# Mutations at a minibinder interface with TASI_0234

The target is the UPF0102 protein TASI_0234 from Taylorella, and the sequence here may cover only one domain.

Target sequence: MTYTQTLPKLQLNSPAQRTGYQYETKARNFLESHGLEFLEQNLRCKVGEIDLLMTDGFELVFVEVRYRKQANFGNGLESISFRKLKRFRMTATYLLPSIKASYPHVKNYQMRFDVVYIDGVAGAESMDWIKNILQ

Starting minibinder, 73 residues: PLSPLARRIIERIEYLQRRLAARQAAVARGESVEEEEGAAADTGGLTDEEIVEYLQQNVILFKRMLIKALEQQ

The two are predicted to dock like this:
């Protein structure tokens, strides 16, 4: 018998949050086109946020989506750091019991951490997908 | 030929390595560190030892990212 609970979600209260959600949806569609299966978008807890939660075979995939703002100063990778990725892992670990309660079939899946980087203008974005960034 | 992502990762590695070398040299001389404008945003409130470790960990991270980006062509 399968038992599913409601997972905590980020409420979209600002233009920046709504814009981030739209890019996360683009990343979701891209990942689905590469065979990943969608579970949740925009999870949050007191430790942090998870942009996308997906599966890839028997791997539970936590996805961080980064996008380059239109006023492009700098390299764009300034937002990626060991400290932020450490927090990403901590957030996933905090949410893991709730995720397993909601999706019992992933109980024994290996955790994987991916990044999708979106760069460019609307309608011509490039997407770079780096699998297993923490391994 | 390097992808645009790989080039950006290399630039980031070089930047981080410059910050690491400058920090280590200044500590060895007993001097304060002169950083580029905006560079201190991610290291505010950290000791010199913590900053060195932070920079070293980020260099390792971006080198791993580079390997993965090159594997993906």
């Amino acid at each position: 018998m399968t038992y599913t609970q409601t997972l905590p979600k980020l409420q979209l209260n600002s233009p920046a949050q709504r814009t981030g959600y739209q890019y996360e949806t683009k990343a979701r569609n891209f990942l689905e086109s590469h065979g990943l299966e969608f579970l949740e978008q925009n999870l949050r807890c007191k430790v942090g946020e998870i942009d996308l939660l997906m599966t890839d075979g028997f791997e539970l995939v936590f996805v961080e989506v980064r996008y380059r703002k239109q006023a492009n100063f700098g390299n764009g990778l300034e937002s990626i750091s060991f400290r932020k990725l450490k927090r990403f892992r901590m957030t996933a670990t905090y949410l893991l019991p709730s995720i397993k309660a909601s999706y019992p079939h992933v109980k024994n899946y290996q955790m994987r951490f991916d990044v999708v980087y979106i760069d460019g203008v609307a309608g011509a974005e490039s997407m770079d997908w780096i699998k297993n960034i923490l391994q | 030929p390097l992808s645009p992502l790989a080039r950006r990762i290399i630039e980031r590695i070089e930047y981080l390595q410059r910050r690491l070398a400058a920090r280590q040299a200044a500590v060895a001389r007993g001097e304060s560190v002169e950083e580029e404008e905006g560079a201190a945003a991610d290291t505010g409130g950290l000791t010199d030892e913590e900053i060195v470790e932070y920079l070293q960990q980020n260099v390792i991270l971006f080198k791993r990212m580079l390997i993965k980006a090159l594997e993906q062509q």

The target site includes a loop and helix spanning Asn75 to Leu85, a strand and tail spanning Asp128 to Gln135, and the strand residues Arg68, Tyr117 and Asp119. The binder meets it mainly through helices 1 and 3.

All structures and binding outcomes here are computed, with nothing measured. Each variant is built on and compared with the current lead, initially the starting design.

## Helices 1 and 3 along the site

L5Y replaces binder Leu5, which rests against target Asp128 from helix 1. When it is introduced into the current lead, predicted binding is greatly weakened. No reliable pose emerges to show why.

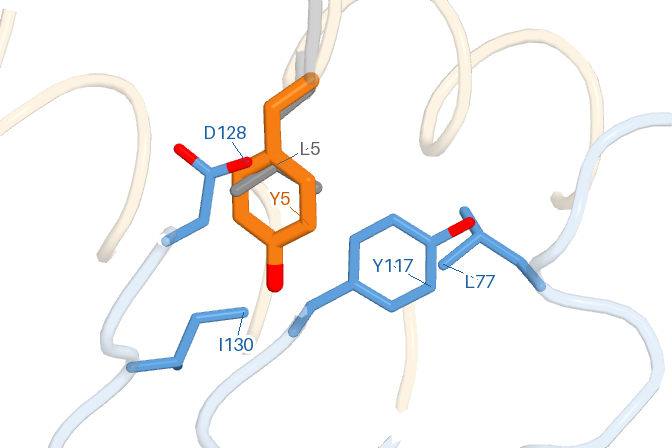
L5Y overlaid on the earlier pose, with the old side chain gray, the new one orange, and target Leu77, Tyr117, Asp128 and Ile130 blue. The close-ups each come from a single predicted structure, whose polar contacts are dashed; the description keeps to bonds found in a majority of the models.

In helix 3, binder Asn58 touches target Ser81 and Phe82 and hydrogen-bonds to the Phe82 backbone. If the binder takes on N58S, its engagement is expected to be severely impaired. Its placement becomes uncertain, and serine may be too short to make that bond.

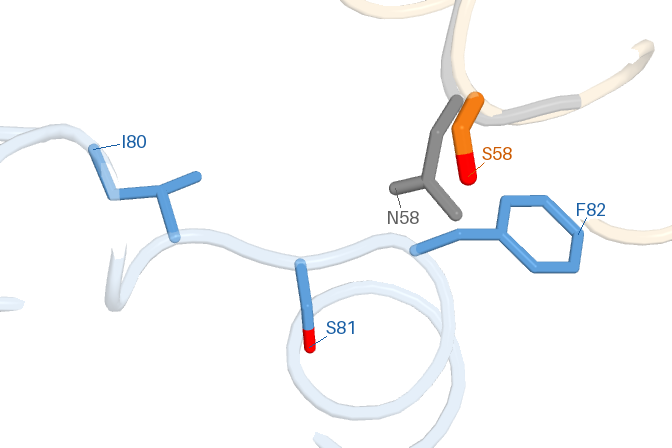
N58S beside target Ile80, Ser81 and Phe82.

R64M + K68Y changes binder Arg64, which lies against target Gln135, and Lys68, which touches target Ile130 and bonds to the Asn132 backbone. This variant is predicted to bind far worse. It has no dependable pose, and the two mutations' effects cannot be separated.

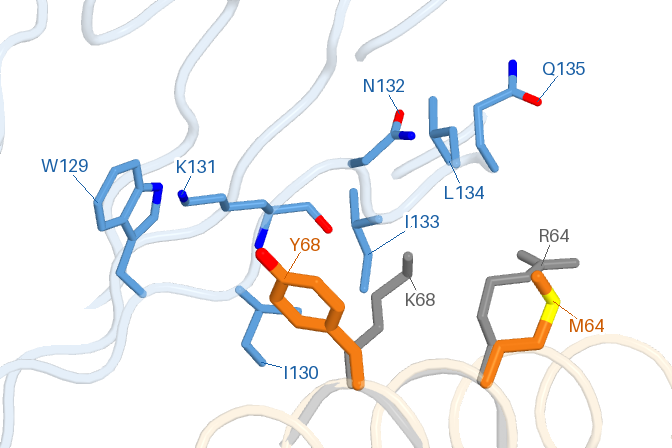
R64M + K68Y overlaid on the earlier pose, along target Trp129 to Gln135.

M65V shortens binder Met65, which contacts target Ile80 and Ile133. It yields a binder predicted to grip less firmly than the current lead. The pose is unresolved, though valine's shorter reach may matter in this background.

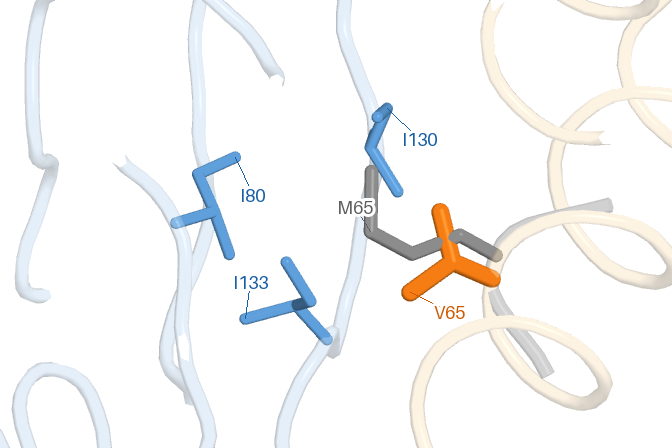
M65V among target Ile80, Ile130 and Ile133.

F62L + Q72M alters binder Phe62, seated on target Leu77 and Ile80, and Gln72, which hydrogen-bonds to the target's Trp129 backbone. When both are introduced, modelled binding is sharply weakened. No trustworthy pose remains, and losing either the ring or the amide could be responsible.

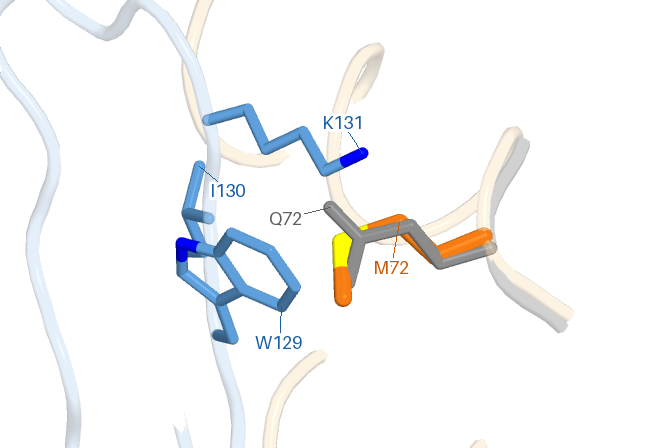
Q72M near target Trp129, Ile130 and Lys131.

## The binder loop and the helical contact face

Binder Leu46, in a loop, only grazes target Arg83. With L46Y, engagement is expected to be much poorer. The complex cannot be modelled with confidence, and so slight an original contact does not explain the loss.

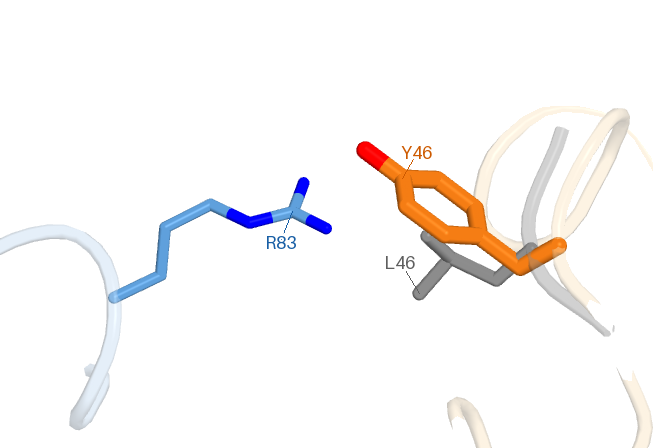
L46Y overlaid on the earlier pose, near target Arg83.

N58I puts a branched hydrocarbon in place of binder Asn58, the hydrogen-bond partner of the target's Phe82 backbone. The variant is predicted to bind far worse. There is no clear pose, but isoleucine's side chain cannot hydrogen-bond, which suggests that similar bulk is no substitute for the amide.

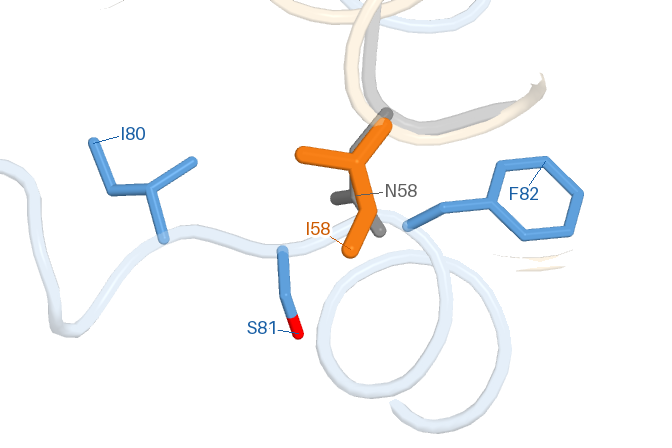
N58I overlaid on the earlier pose, beside target Ile80, Ser81 and Phe82.

R64Y replaces the binder arginine lying against target Gln135. It yields a much looser predicted grip than the current lead's. No settled placement is found, and a flexible, positive side chain may suit the target's tail better than a rigid ring.

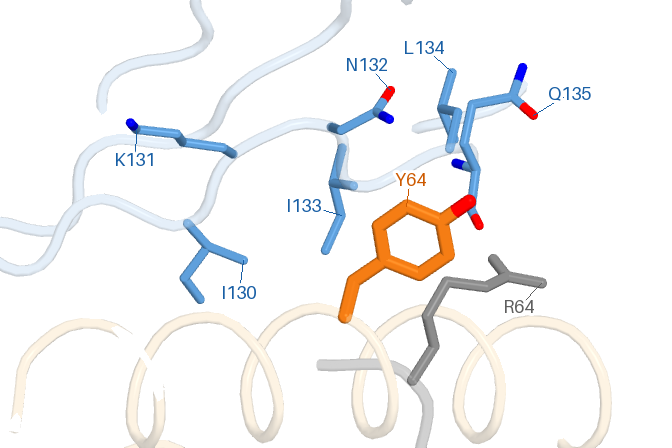
R64Y overlaid on the earlier pose, along target Ile130 to Gln135.

R8T + L61M involves both contacting helices. Binder Arg8 touches target Asn75 and Leu77, makes a backbone hydrogen bond with Asn75, and pairs with Asp119 close to the like-charged Arg68. Binder Leu61 sits against target Ser81, Leu85 and Ile133. When the pair is introduced, predicted binding is weakened.

Thr8 keeps the packing but loses both bonds, and binder Glu11 loses its hydrogen bond to Asn75. Met61 trades Ile133 for Ile80 and Phe82, while binder Lys68 gains packing with Asn132 and Ile133. The lost polar contacts may outweigh these gains, but neither mutation is isolated.

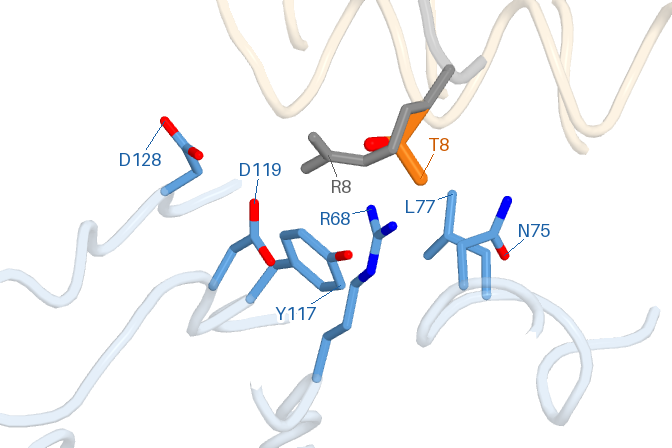
R8T with target Arg68, Asn75, Leu77 and Asp119.

L61R places a charge where binder Leu61 meets target Ser81, Leu85 and Ile133. If the binder takes it on, engagement is expected to be heavily impaired. The pose becomes unreliable, plausibly because burying arginine in this largely nonpolar patch is costly.

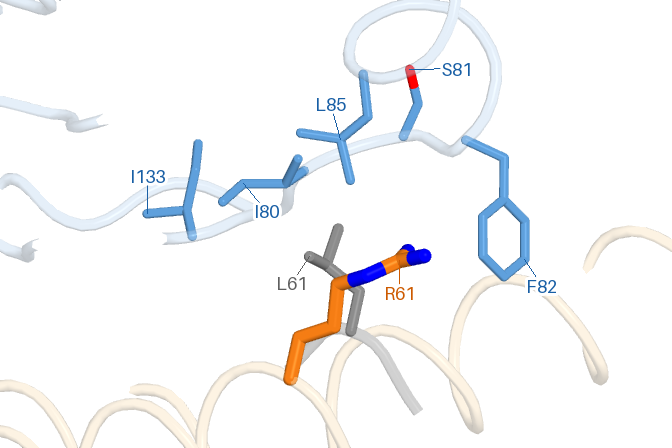
L61R among target Ile80, Ser81, Phe82, Leu85 and Ile133.

L46E makes an acid of binder Leu46, the loop residue brushing target Arg83. This variant is predicted to bind better, and it becomes the current lead. Glu46 has no persistent target contact. Binder Tyr54 gains a hydrogen bond to target Ser81, while binder Asp42 loses its backbone bond with Arg83. Longer-range attraction to Arg83, which tyrosine at position 46 would lack, is one possible reason.

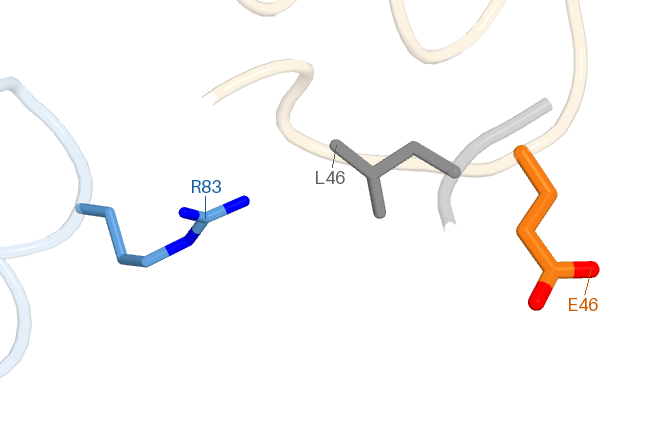
L46E near target Arg83.

## Helix 1 against the target's strands

L5F + I9V changes binder Leu5, now touching target Asp128 and Ile130, and Ile9, which touches target Leu77. The pair yields a binder expected to grip more firmly, and both mutations are carried forward.

Phe5 keeps those contacts and adds target Tyr117. Val9 stays on Leu77, although binder Arg8 no longer packs there. The ring may cover the strands better, but neither mutation can take sole credit. The contrast with L5Y could reflect tyrosine's hydroxyl, the smaller neighbour at position 9 or the presence of Glu46.

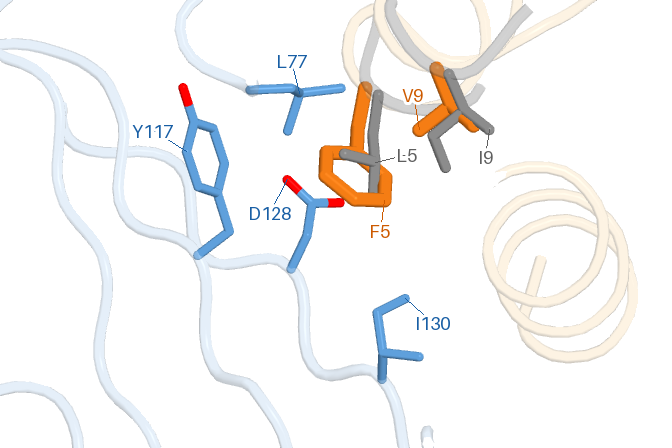
L5F + I9V with target Leu77, Tyr117, Asp128 and Ile130.

## Helix 3 beside target Phe82 and Ile80

N58S is now made in the current lead, where binder Asn58 touches target Ser81 and bonds to the Phe82 backbone. When it is introduced, computed binding is greatly weakened. Ser58 scarcely reaches Phe82. Target Arg83 gains a backbone hydrogen bond with binder Asp42 and a salt bridge with Glu46, but these apparently cannot replace the asparagine's bond.

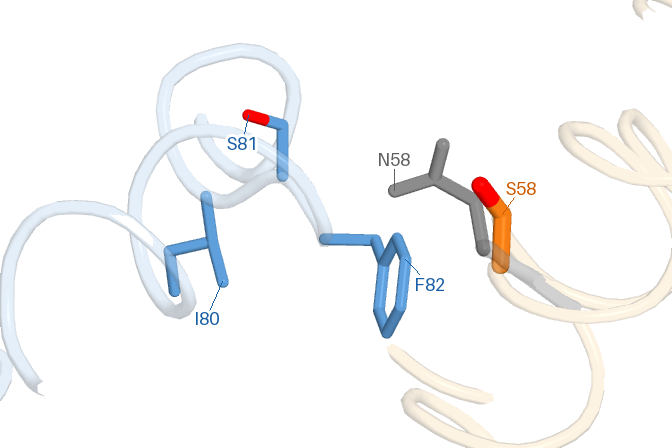
N58S with target Ile80, Ser81 and Phe82.

M65V also returns, with binder Met65 still against target Ile80 and Ile133. If the binder takes it on, engagement is expected to be about the same, so the current lead stays. Val65 keeps Ile133 and exchanges Ile80 for Ile130. Binder Tyr54 and Lys68 lose their packing with Arg83 and Ile130, respectively. This background may tolerate the shorter side chain better than the starting design does.

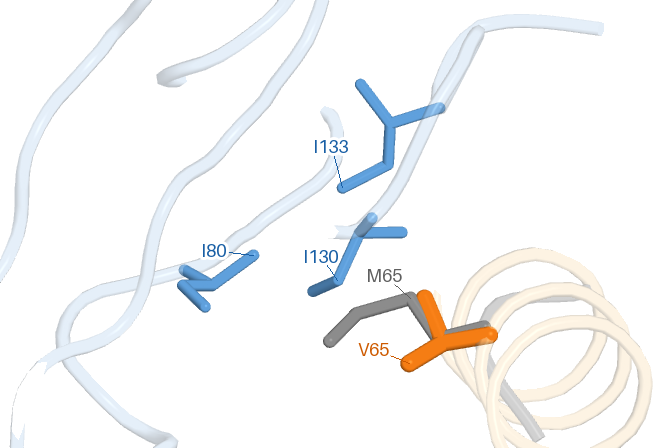
M65V with target Ile80, Ile130 and Ile133.

## Around target Asp119 and Arg83

R8Q + G44Y replaces binder Arg8, which contacts target Asn75 and pairs with Asp119 near Arg68, and loop residue Gly44, which makes a backbone hydrogen bond with target Arg83. The variant is predicted to bind about equally well and is not carried forward.

Gln8 retains the backbone bond with Asn75, touches Leu77 and hydrogen-bonds to Tyr117 and Asp119, while Tyr44 finds no lasting partner. Binder Met65 gains Ile130, Glu11 loses its Asn75 bond and Arg12 leaves Leu77. Glutamine may preserve polar contacts beyond threonine's reach, though the accompanying mutations cloud that comparison.

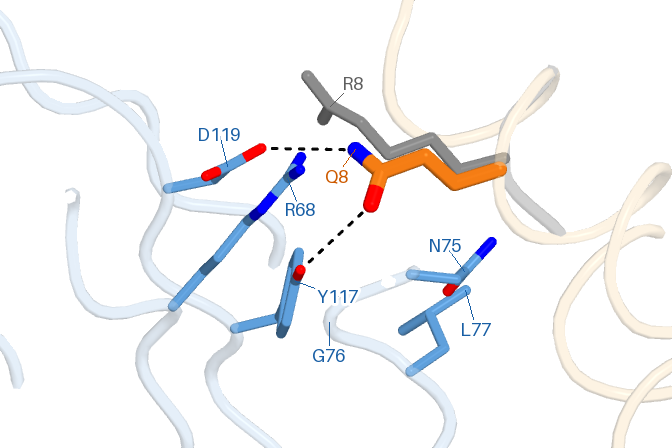
R8Q with target Arg68, Asn75, Leu77, Tyr117 and Asp119.

Y54D replaces binder Tyr54, which leans on target Arg83 from helix 3. It yields a binder predicted to grip more firmly, and this becomes the current lead. Asp54 keeps the packing and adds a salt bridge to Arg83, and binder Glu46 now forms one too. Charge complementarity around that arginine is the likely reason.

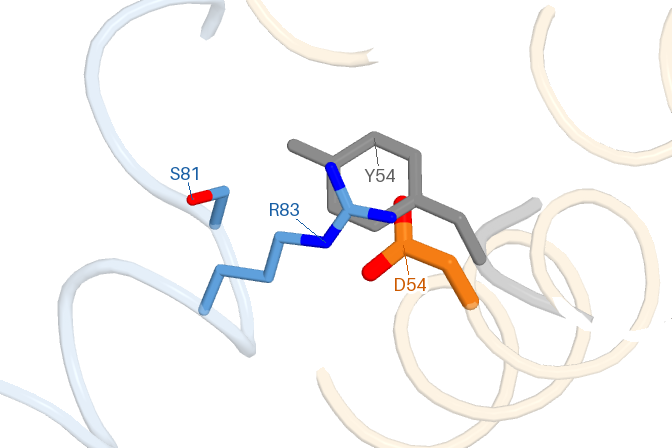
Y54D beside target Ser81 and Arg83.

## The whole interface

The best design overall carries L5F + I9V + L46E + Y54D. It is predicted to bind far better than the start, with a confidently modelled interface.

Final sequence: PLSPFARRVIERIEYLQRRLAARQAAVARGESVEEEEGAAADTGGETDEEIVEDLQQNVILFKRMLIKALEQQ

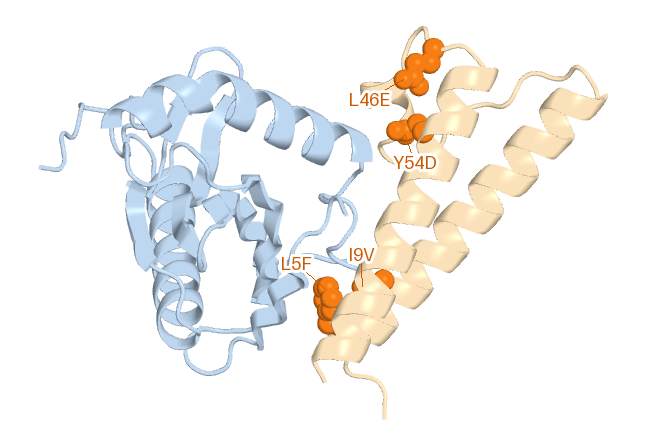
The final complex, with the target pale blue, the binder pale orange and side chains that differ from the start as orange spheres.

The predictions favor acidic binder residues at positions 46 and 54, facing target Arg83, and asparagine at 58 to bond to the target's Phe82 backbone. They also favor a nonpolar face of binder Leu61, Phe62 and Met65 over target Leu77, Ile80, Leu85 and Ile133, with valine at 65 tolerated only in the later background.

On helix 1, Phe5 and Val9 are favored as a pair, and position 8 appears to suit a long polar side chain that reaches target Asp119. Binder Arg64, Lys68 and Gln72 supply hydrogen bonds to the backbone of the target's last strand and tail, although the latter two are never mutated alone.

The predictions argue against serine or isoleucine at 58, arginine at 61, and tyrosine at 5, 46 or 64, at least in the backgrounds examined.